User: The target is the bacterial 4-aminobutyrate aminotransferase GabT.

Target sequence: MISSENLLENAIVQGNALRKGLHEIVKNSPHVSDIRGVGLYTGVEIVADRDSGSPDKLRTEKFIDELRERRILIRSCGGDGNVLKIRPPLVFNSSDVTRFLETFSDIAKELL

Starting binder: SNIFLVVLKYTEEDMFNMTAEEFFKQLLKALKKTKGRKNVLIRVEIEGEPPLEFSKEEMKRLLFRLANMFPNAEEYKKQIAEN

Predicted structure:
């Protein structure tokens, strides 16, 4: 039986690991301005360049298309459609985080 | 037999825009509201998820473990223990 205590703790711990890994992948990218969220709710904001902060909807859409090609379905959000909306299920474990980050990293090499 | 109920409600937008420490502090604030109460239910409602429910002691255990993730962990643990 999975308790509320364990579900929420898993979401917070694994979500922190996810965002930490995302930060490492994009730390030198000119096209990511922010990574935010709590638990397994994670937003990645995509921009044309970090100095201007101009939303890059096209790059966001291409990233989502690449994820779809790899059987990962996510949507964009934000008023300008430039935020990757990453929301895995509450039972997402460390193996799942690793697999997502590997896929994310591969796409980031091309698009970020 | 009445239950002292504390409810935290979050939209999907809230969860995408909050930090882990901000969320932790809101849970701790909810625990503090239960001080001196014995029949307690803390409910966390996140849009699109089944509700998560905690006894007072379950919330205290959770927050005690999570506190180590943040600066000032020992101060947080002191605050948790006071409830």
């Amino acid at each position: 039986m999975i308790s509320s205590e364990n579900l929420l703790e898993n979401a917070i711990v694994q979500g922190n690991a996810l965002r930490k890994g995302l930060h490492e992948i994009v730390k030198n990218s000119p096209h990511v301005s922010d990574i935010r969220g709590v638990g397994l709710y994670t937003g990645v904001e995509i921009v044309a360049d970090r100095d201007s902060g101009s939303p890059d909807k096209l790059r966001t859409e291409k990233f989502i298309d690449e994820l779809r090609e790899r059987r990962i379905l996510i949507r964009s959000c934000g008023g300008d459609g430039n935020v990757l909306k990453i929301r895995p299920p509450l039972v997402f474990n460390s193996s799942d985080v690793t697999r997502f980050l590997e896929t994310f990293s591969d796409i980031a090499k091309e698009l970020l | 037999s009445n239950i002292f109920l504390v409810v935290l409600k979050y939209t999907e937008e809230d969860m995408f825009n909050m930090t882990a420490e901000e969320f932790f502090k809101q849970l701790l604030k909810a625990l503090k509201k239960t001080k001196g109460r014995k029949n307690v239910l803390i409910r966390v409602e996140i849009e699109g998820e089944p509700p998560l429910e905690f006894s007072k002691e379950e919330m205290k255990r959770l927050l005690f473990r999570l506190a180590n993730m943040f600066p000032n962990a020992e101060e947080y643990k002191k605050q948790i223990a006071e409830n």

Model: All structures and binding effects discussed here are computed, not measured.

User: The first design combines M15L, M18N and E53L. The binder's M15 in helix 1 packs against target V38 and Y41, its loop residue M18 against V38, and its E53 in strand 3 makes a backbone hydrogen bond to target S4. What happens?

Model: The design is predicted to bind worse than the start, which remains the best design so far. The binder's L15 and L53 preserve the old contacts, but its N18 only grazes the target, and its hydrogen bonds to target G37 and Y41 disappear. No single substitution can be blamed.

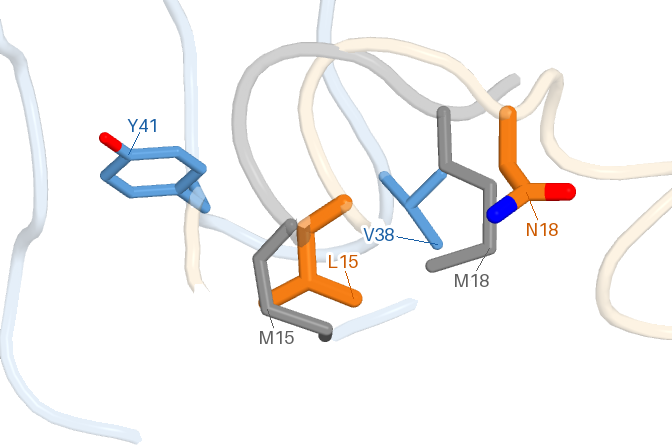
M15L and M18N near target V38 and Y41, with old side chains gray, new ones orange and target residues blue. Only one of the repeated predictions is pictured each time, with dashes for its possible hydrogen bonds; the discussion ignores those that don't recur across predictions.

User: What about E47A, E53Q and F54D? The binder's E47, in a loop, and E53 hydrogen-bond through their backbones to target R87 and S4, respectively. Its F54 in strand 3 rests on target S4, E5 and L8.

Model: Together they are expected to reduce affinity sharply. Both backbone bonds go, and the binder's D54 bonds to the backbone of target E5 but misses L8. Trading a hydrophobic ring for an acid beside a glutamate plausibly contributes.

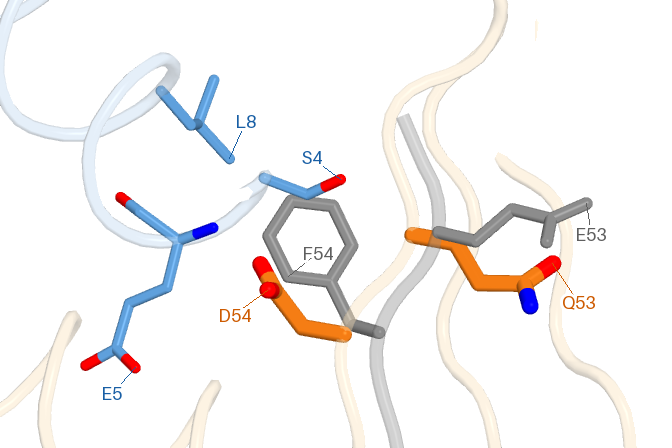
F54D and E53Q beside target S4, E5 and L8.

User: The binder's R65 in helix 3 forms salt bridges with target E5 and E9. How does R65K fare?

Model: It scores about level with the start and is not kept. Lysine makes the same bridges, suggesting that either long, positive side chain suits this acidic patch.

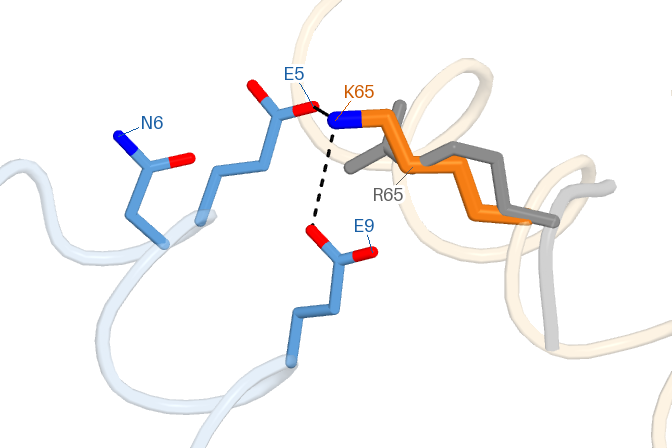
R65K with target E5, N6 and E9.

User: And E12Y, G48M and L52I? The binder's E12 in helix 1 pairs with target K85 and R87, its loop G48 makes a backbone bond to R87, and its L52 in strand 3 touches target S4, L7 and L8.

Model: This is expected to be a much weaker binder. Its Y12 hydrogen-bonds to target R87 but cannot form salt bridges, its M48 has no stable contact, and its I52 leaves target L7 and L8 for L90. Lost charge pairing and poorer packing could both matter.

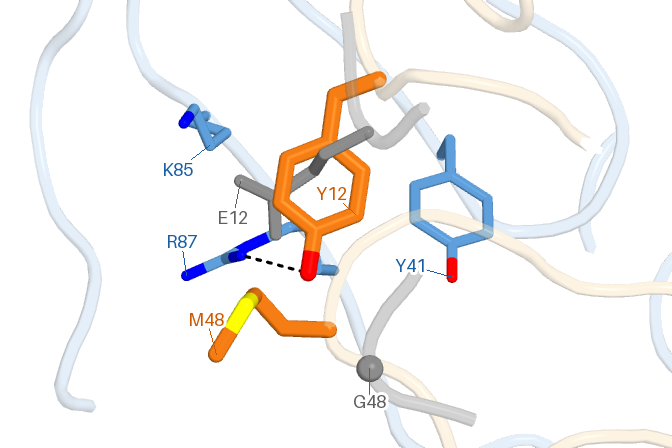
E12Y and G48M near target Y41, K85 and R87.

User: Take M15W, T19M and E47D. The binder's M15 lies on target V38 and Y41, its loop T19 brushes target G37 and V38, and its E47 has that backbone bond to target R87.

Model: The combination scores far below the start. Contacts at the substituted positions hardly change, though the binder's L52 loses target L7. So small a shift does not explain the drop.

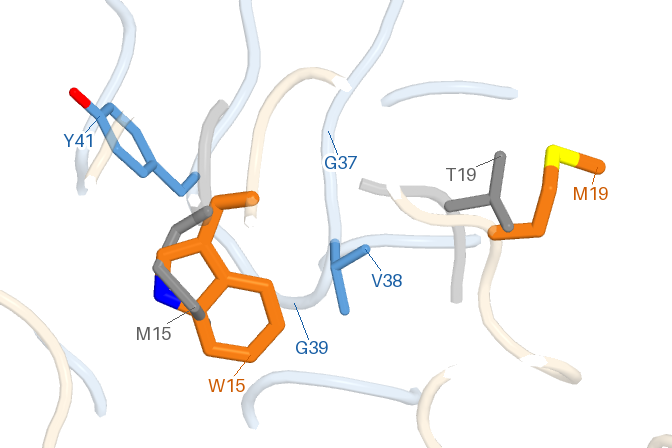
M15W and T19M around target G37, V38, G39 and Y41.

User: What does F54Y do alone, where the binder's ring meets target S4, E5 and L8?

Model: It is predicted to diminish binding greatly. Tyrosine keeps those contacts and adds a hydrogen bond to the backbone of target S4. However, the binder's E47, L52 and R61 lose contacts with target R87, L7 and E5, respectively. Accommodating the hydroxyl may displace other parts of the interface.

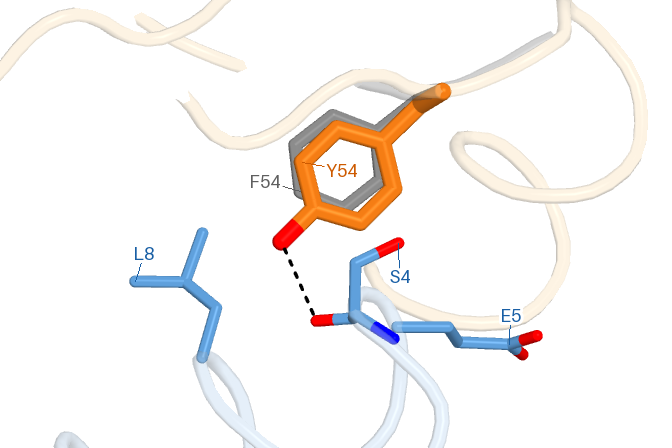
F54Y against target S4, E5 and L8.

User: Consider F16T, F54T and E58Y. The binder's F16 in helix 1 packs among target Y41, T42, G43, K85 and I86, with a backbone bond to G37. Its F54 covers target L8, and its E58 in helix 3 sits near the like-charged target E5.

Model: The design is predicted to bind far worse, with no reliable placement on the target. Replacing buried rings with small threonines could be costly, but E58Y may contribute too.

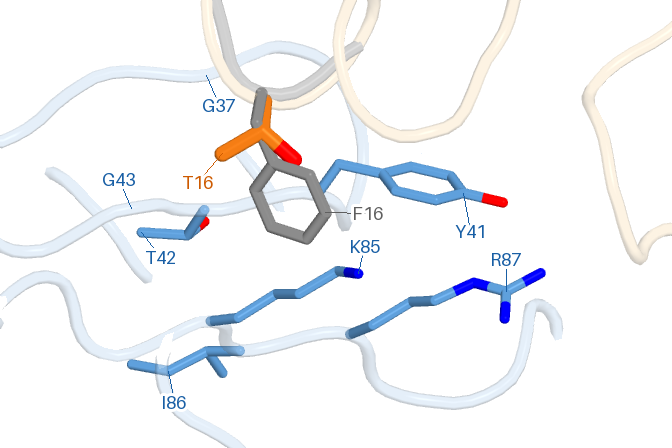
F16T with target G37, Y41, T42, K85 and I86.

User: The binder's L62 in helix 3 touches target L8 and E9. What about L62V?

Model: Predicted affinity is essentially unchanged, so the start stays. The binder's V62 touches target E5 instead of L8, and its L66 now reaches target E9. That repacking may compensate for the shorter side chain.

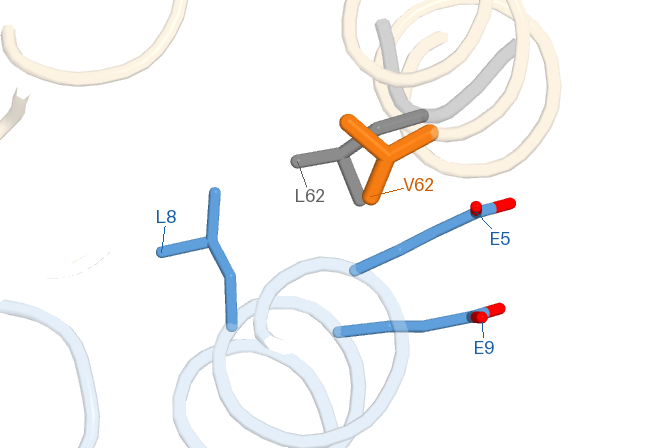
L62V near target E5, L8 and E9.

User: How does E58F do, replacing the binder's acid near target E5?

Model: It scores far below the start, and the binding arrangement becomes uncertain. Removing an apparent charge repulsion is no guarantee of improvement. An aromatic ring may fit poorly here, which would also be consistent with the design containing E58Y.

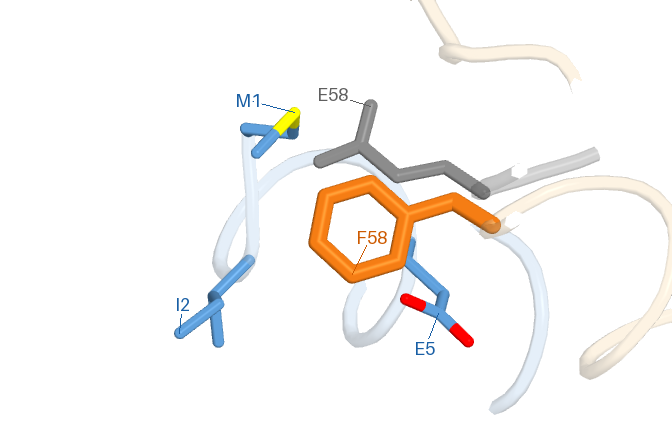
E58F beside target M1, I2 and E5.

User: And P71E, at a binder loop position with no persistent target contact?

Model: It is expected to leave affinity about the same and is not adopted. The glutamate also stays clear of the target, which probably explains the indifference.

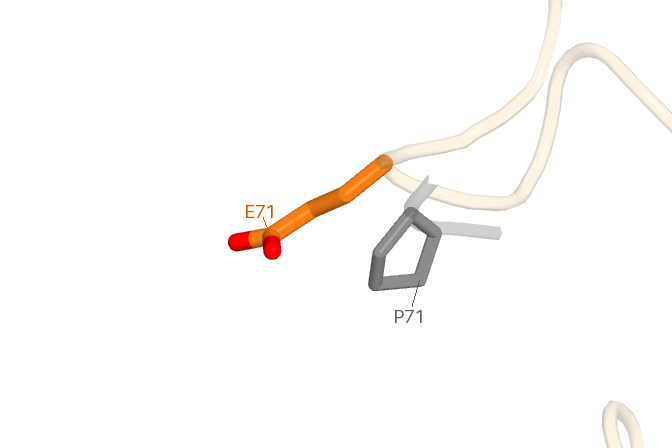
P71E, with no target residue close enough to show.

User: What of F16E, M18T and I46Y? The binder's F16 nestles by target Y41 and I86, its M18 touches target V38, and its I46 in strand 2 touches Y41.

Model: They are predicted to diminish binding. The binder's E16 gains a salt bridge with target R36 but gives up most of the ring's packing. Its T18 retains target V38, its Y46 moves to target L8, and its E49 loses bonds to target Y41 and R87. The new bridge apparently cannot offset the losses.

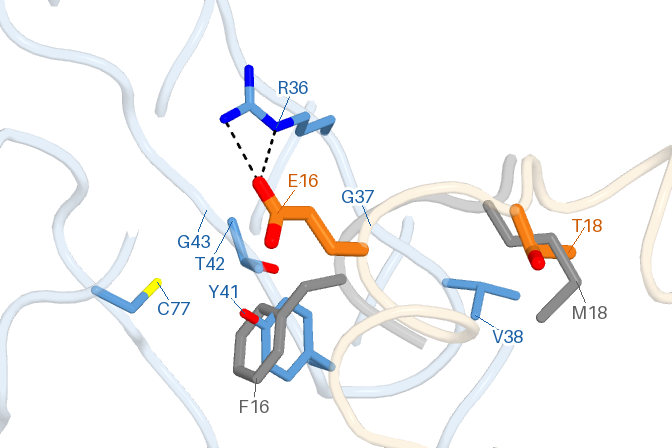
F16E and M18T near target R36, V38 and Y41.

User: What if the binder's L62, against target L8 and E9, is changed by L62Y?

Model: That is expected to be a far weaker binder, and no dependable complex emerges. Since valine is tolerated, tyrosine is probably too bulky for this space.

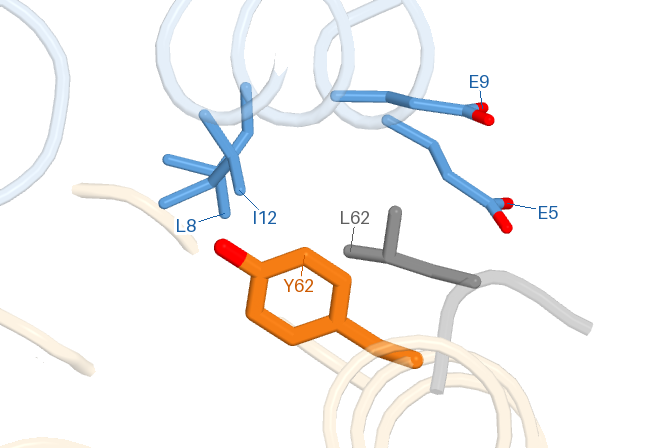
L62Y with target E5, L8, E9 and I12.

User: How about F16H alone, at the binder's ring between target Y41, T42, G43, K85 and I86?

Model: It is expected to reduce affinity substantially. Histidine keeps the backbone bond to target G37 but no longer packs on G43 or I86, and the binder's L52 loses target L7. A smaller, more polar ring may fill this site less well.

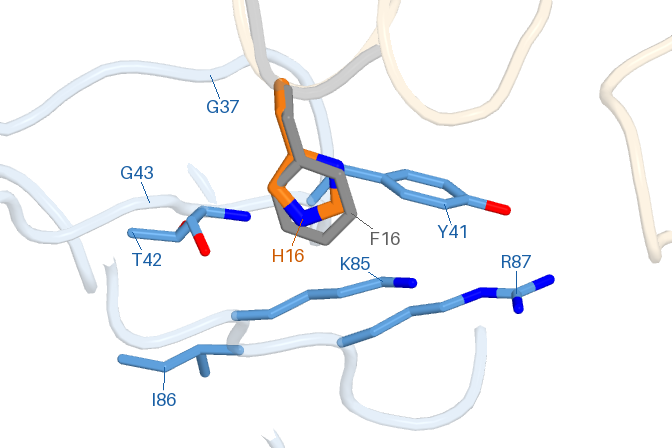
F16H among target G37, Y41, T42, G43, K85 and I86.

User: Take M18S, F23Y and F54Y. The binder's M18 touches target V38, its F23 in helix 2 covers target L8, I12 and V38, and its F54 meets target S4, E5 and L8.

Model: This design scores far below the start and has no trustworthy docked structure. F54Y is already very unfavorable alone, so little can be concluded about the other substitutions.

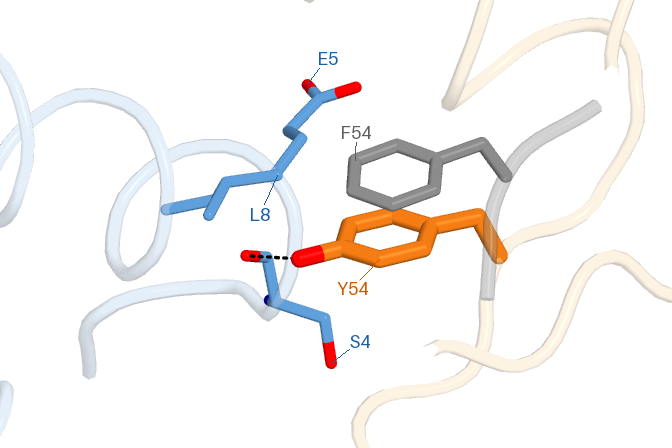
F54Y alongside target S4, E5 and L8.

User: What does M18N do by itself to the binder's contact with target V38?

Model: It is predicted to bind about as well as the start, which stays in place. Asparagine still packs on target V38, so methionine seems dispensable. The first design's decline therefore probably involves M15L or E53L, alone or in combination with M18N.

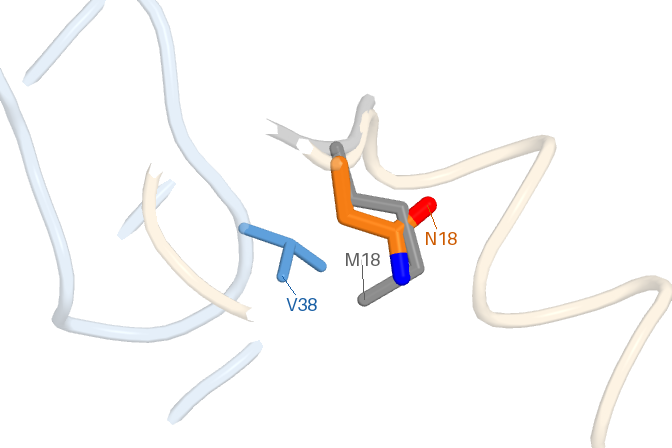
M18N next to target V38.

User: And F16Y, F23L and P71E together? The binder's F16 occupies the site by target Y41 and I86, its F23 lies on target L8, I12 and V38, and its P71 has no lasting contact.

Model: They are predicted to boost binding, and all three carry forward in the new best design so far. The binder's Y16 keeps the backbone bond to target G37 and packs on Y41, T42 and K85. Its L23 retains target I12 and V38, while its E12 and E47 lose bonds to target R87.

These contacts do not explain the gain. The much less favorable histidine touches the same residues as tyrosine, so any advantage there may lie in ring size. P71E is neutral alone, which points toward F16Y or F23L, but neither is isolated.

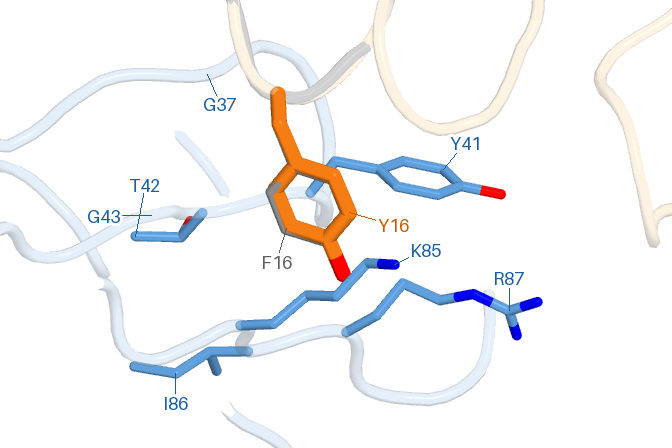
F16Y with target G37, Y41, T42, K85 and I86.

User: On that design, what does A20D do? The binder's A20 in helix 2 just skims target V38.

Model: It is expected to enhance affinity over the best design so far and is kept. The binder's D20 forms a salt bridge with target R19, hydrogen-bonds to the backbone of target G39, and packs on I12 and V38. The carboxylate probably helps by reaching polar partners that alanine cannot use.

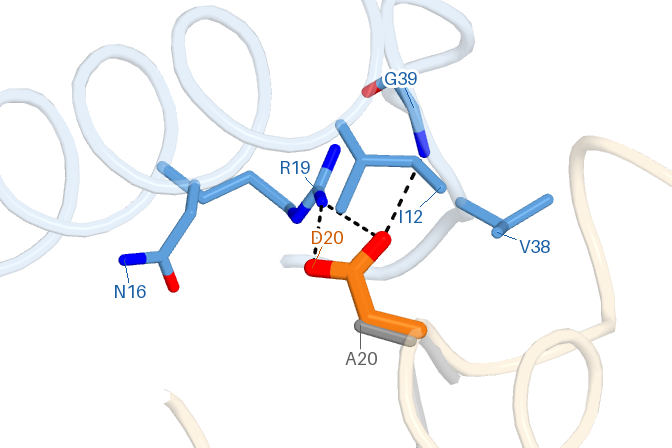
A20D among target I12, N16, R19, V38 and G39.

User: Which design is best overall?

Model: The one carrying F16Y, A20D, F23L and P71E. It is predicted to bind far better than the start, with a confidently modelled interface.

Final binder: SNIFLVVLKYTEEDMYNMTDEELFKQLLKALKKTKGRKNVLIRVEIEGEPPLEFSKEEMKRLLFRLANMFENAEEYKKQIAEN

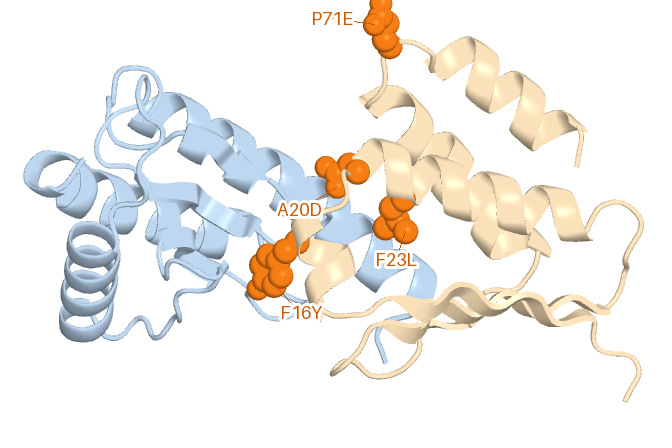
The final complex, with the target pale blue, the binder pale orange and side chains that differ from the start as orange spheres.

User: What does this target want from a binder?

Model: Around target Y41, T42, K85 and I86, the predictions favor a six-membered aromatic ring at binder position 16, either phenylalanine or, in the best design, tyrosine. Nearby, the binder's M15 hydrogen-bonds to the backbone of target V38, and its M15 and I46 pack on target Y41. Binder position 18 tolerates asparagine.

Along the target helix bearing L8 and I12, they favor well-fitted hydrophobic side chains: the binder's L52 and F54, leucine or valine at 62, and L66 and M69.

They also favor complementary charges. Aspartate at binder position 20, facing target R19, is the only gain traced to one substitution. In the final model, the binder's E12 pairs with target R75 and K85, and its E49 with target R87. Its R61 meets target E5, while position 65 accepts arginine or lysine opposite target E5 and E9.

The predictions argue against histidine at binder position 16, tyrosine at 54 or 62, and phenylalanine at 58. They favor adding a polar contact where the surrounding packing survives, rather than gaining one at that packing's expense.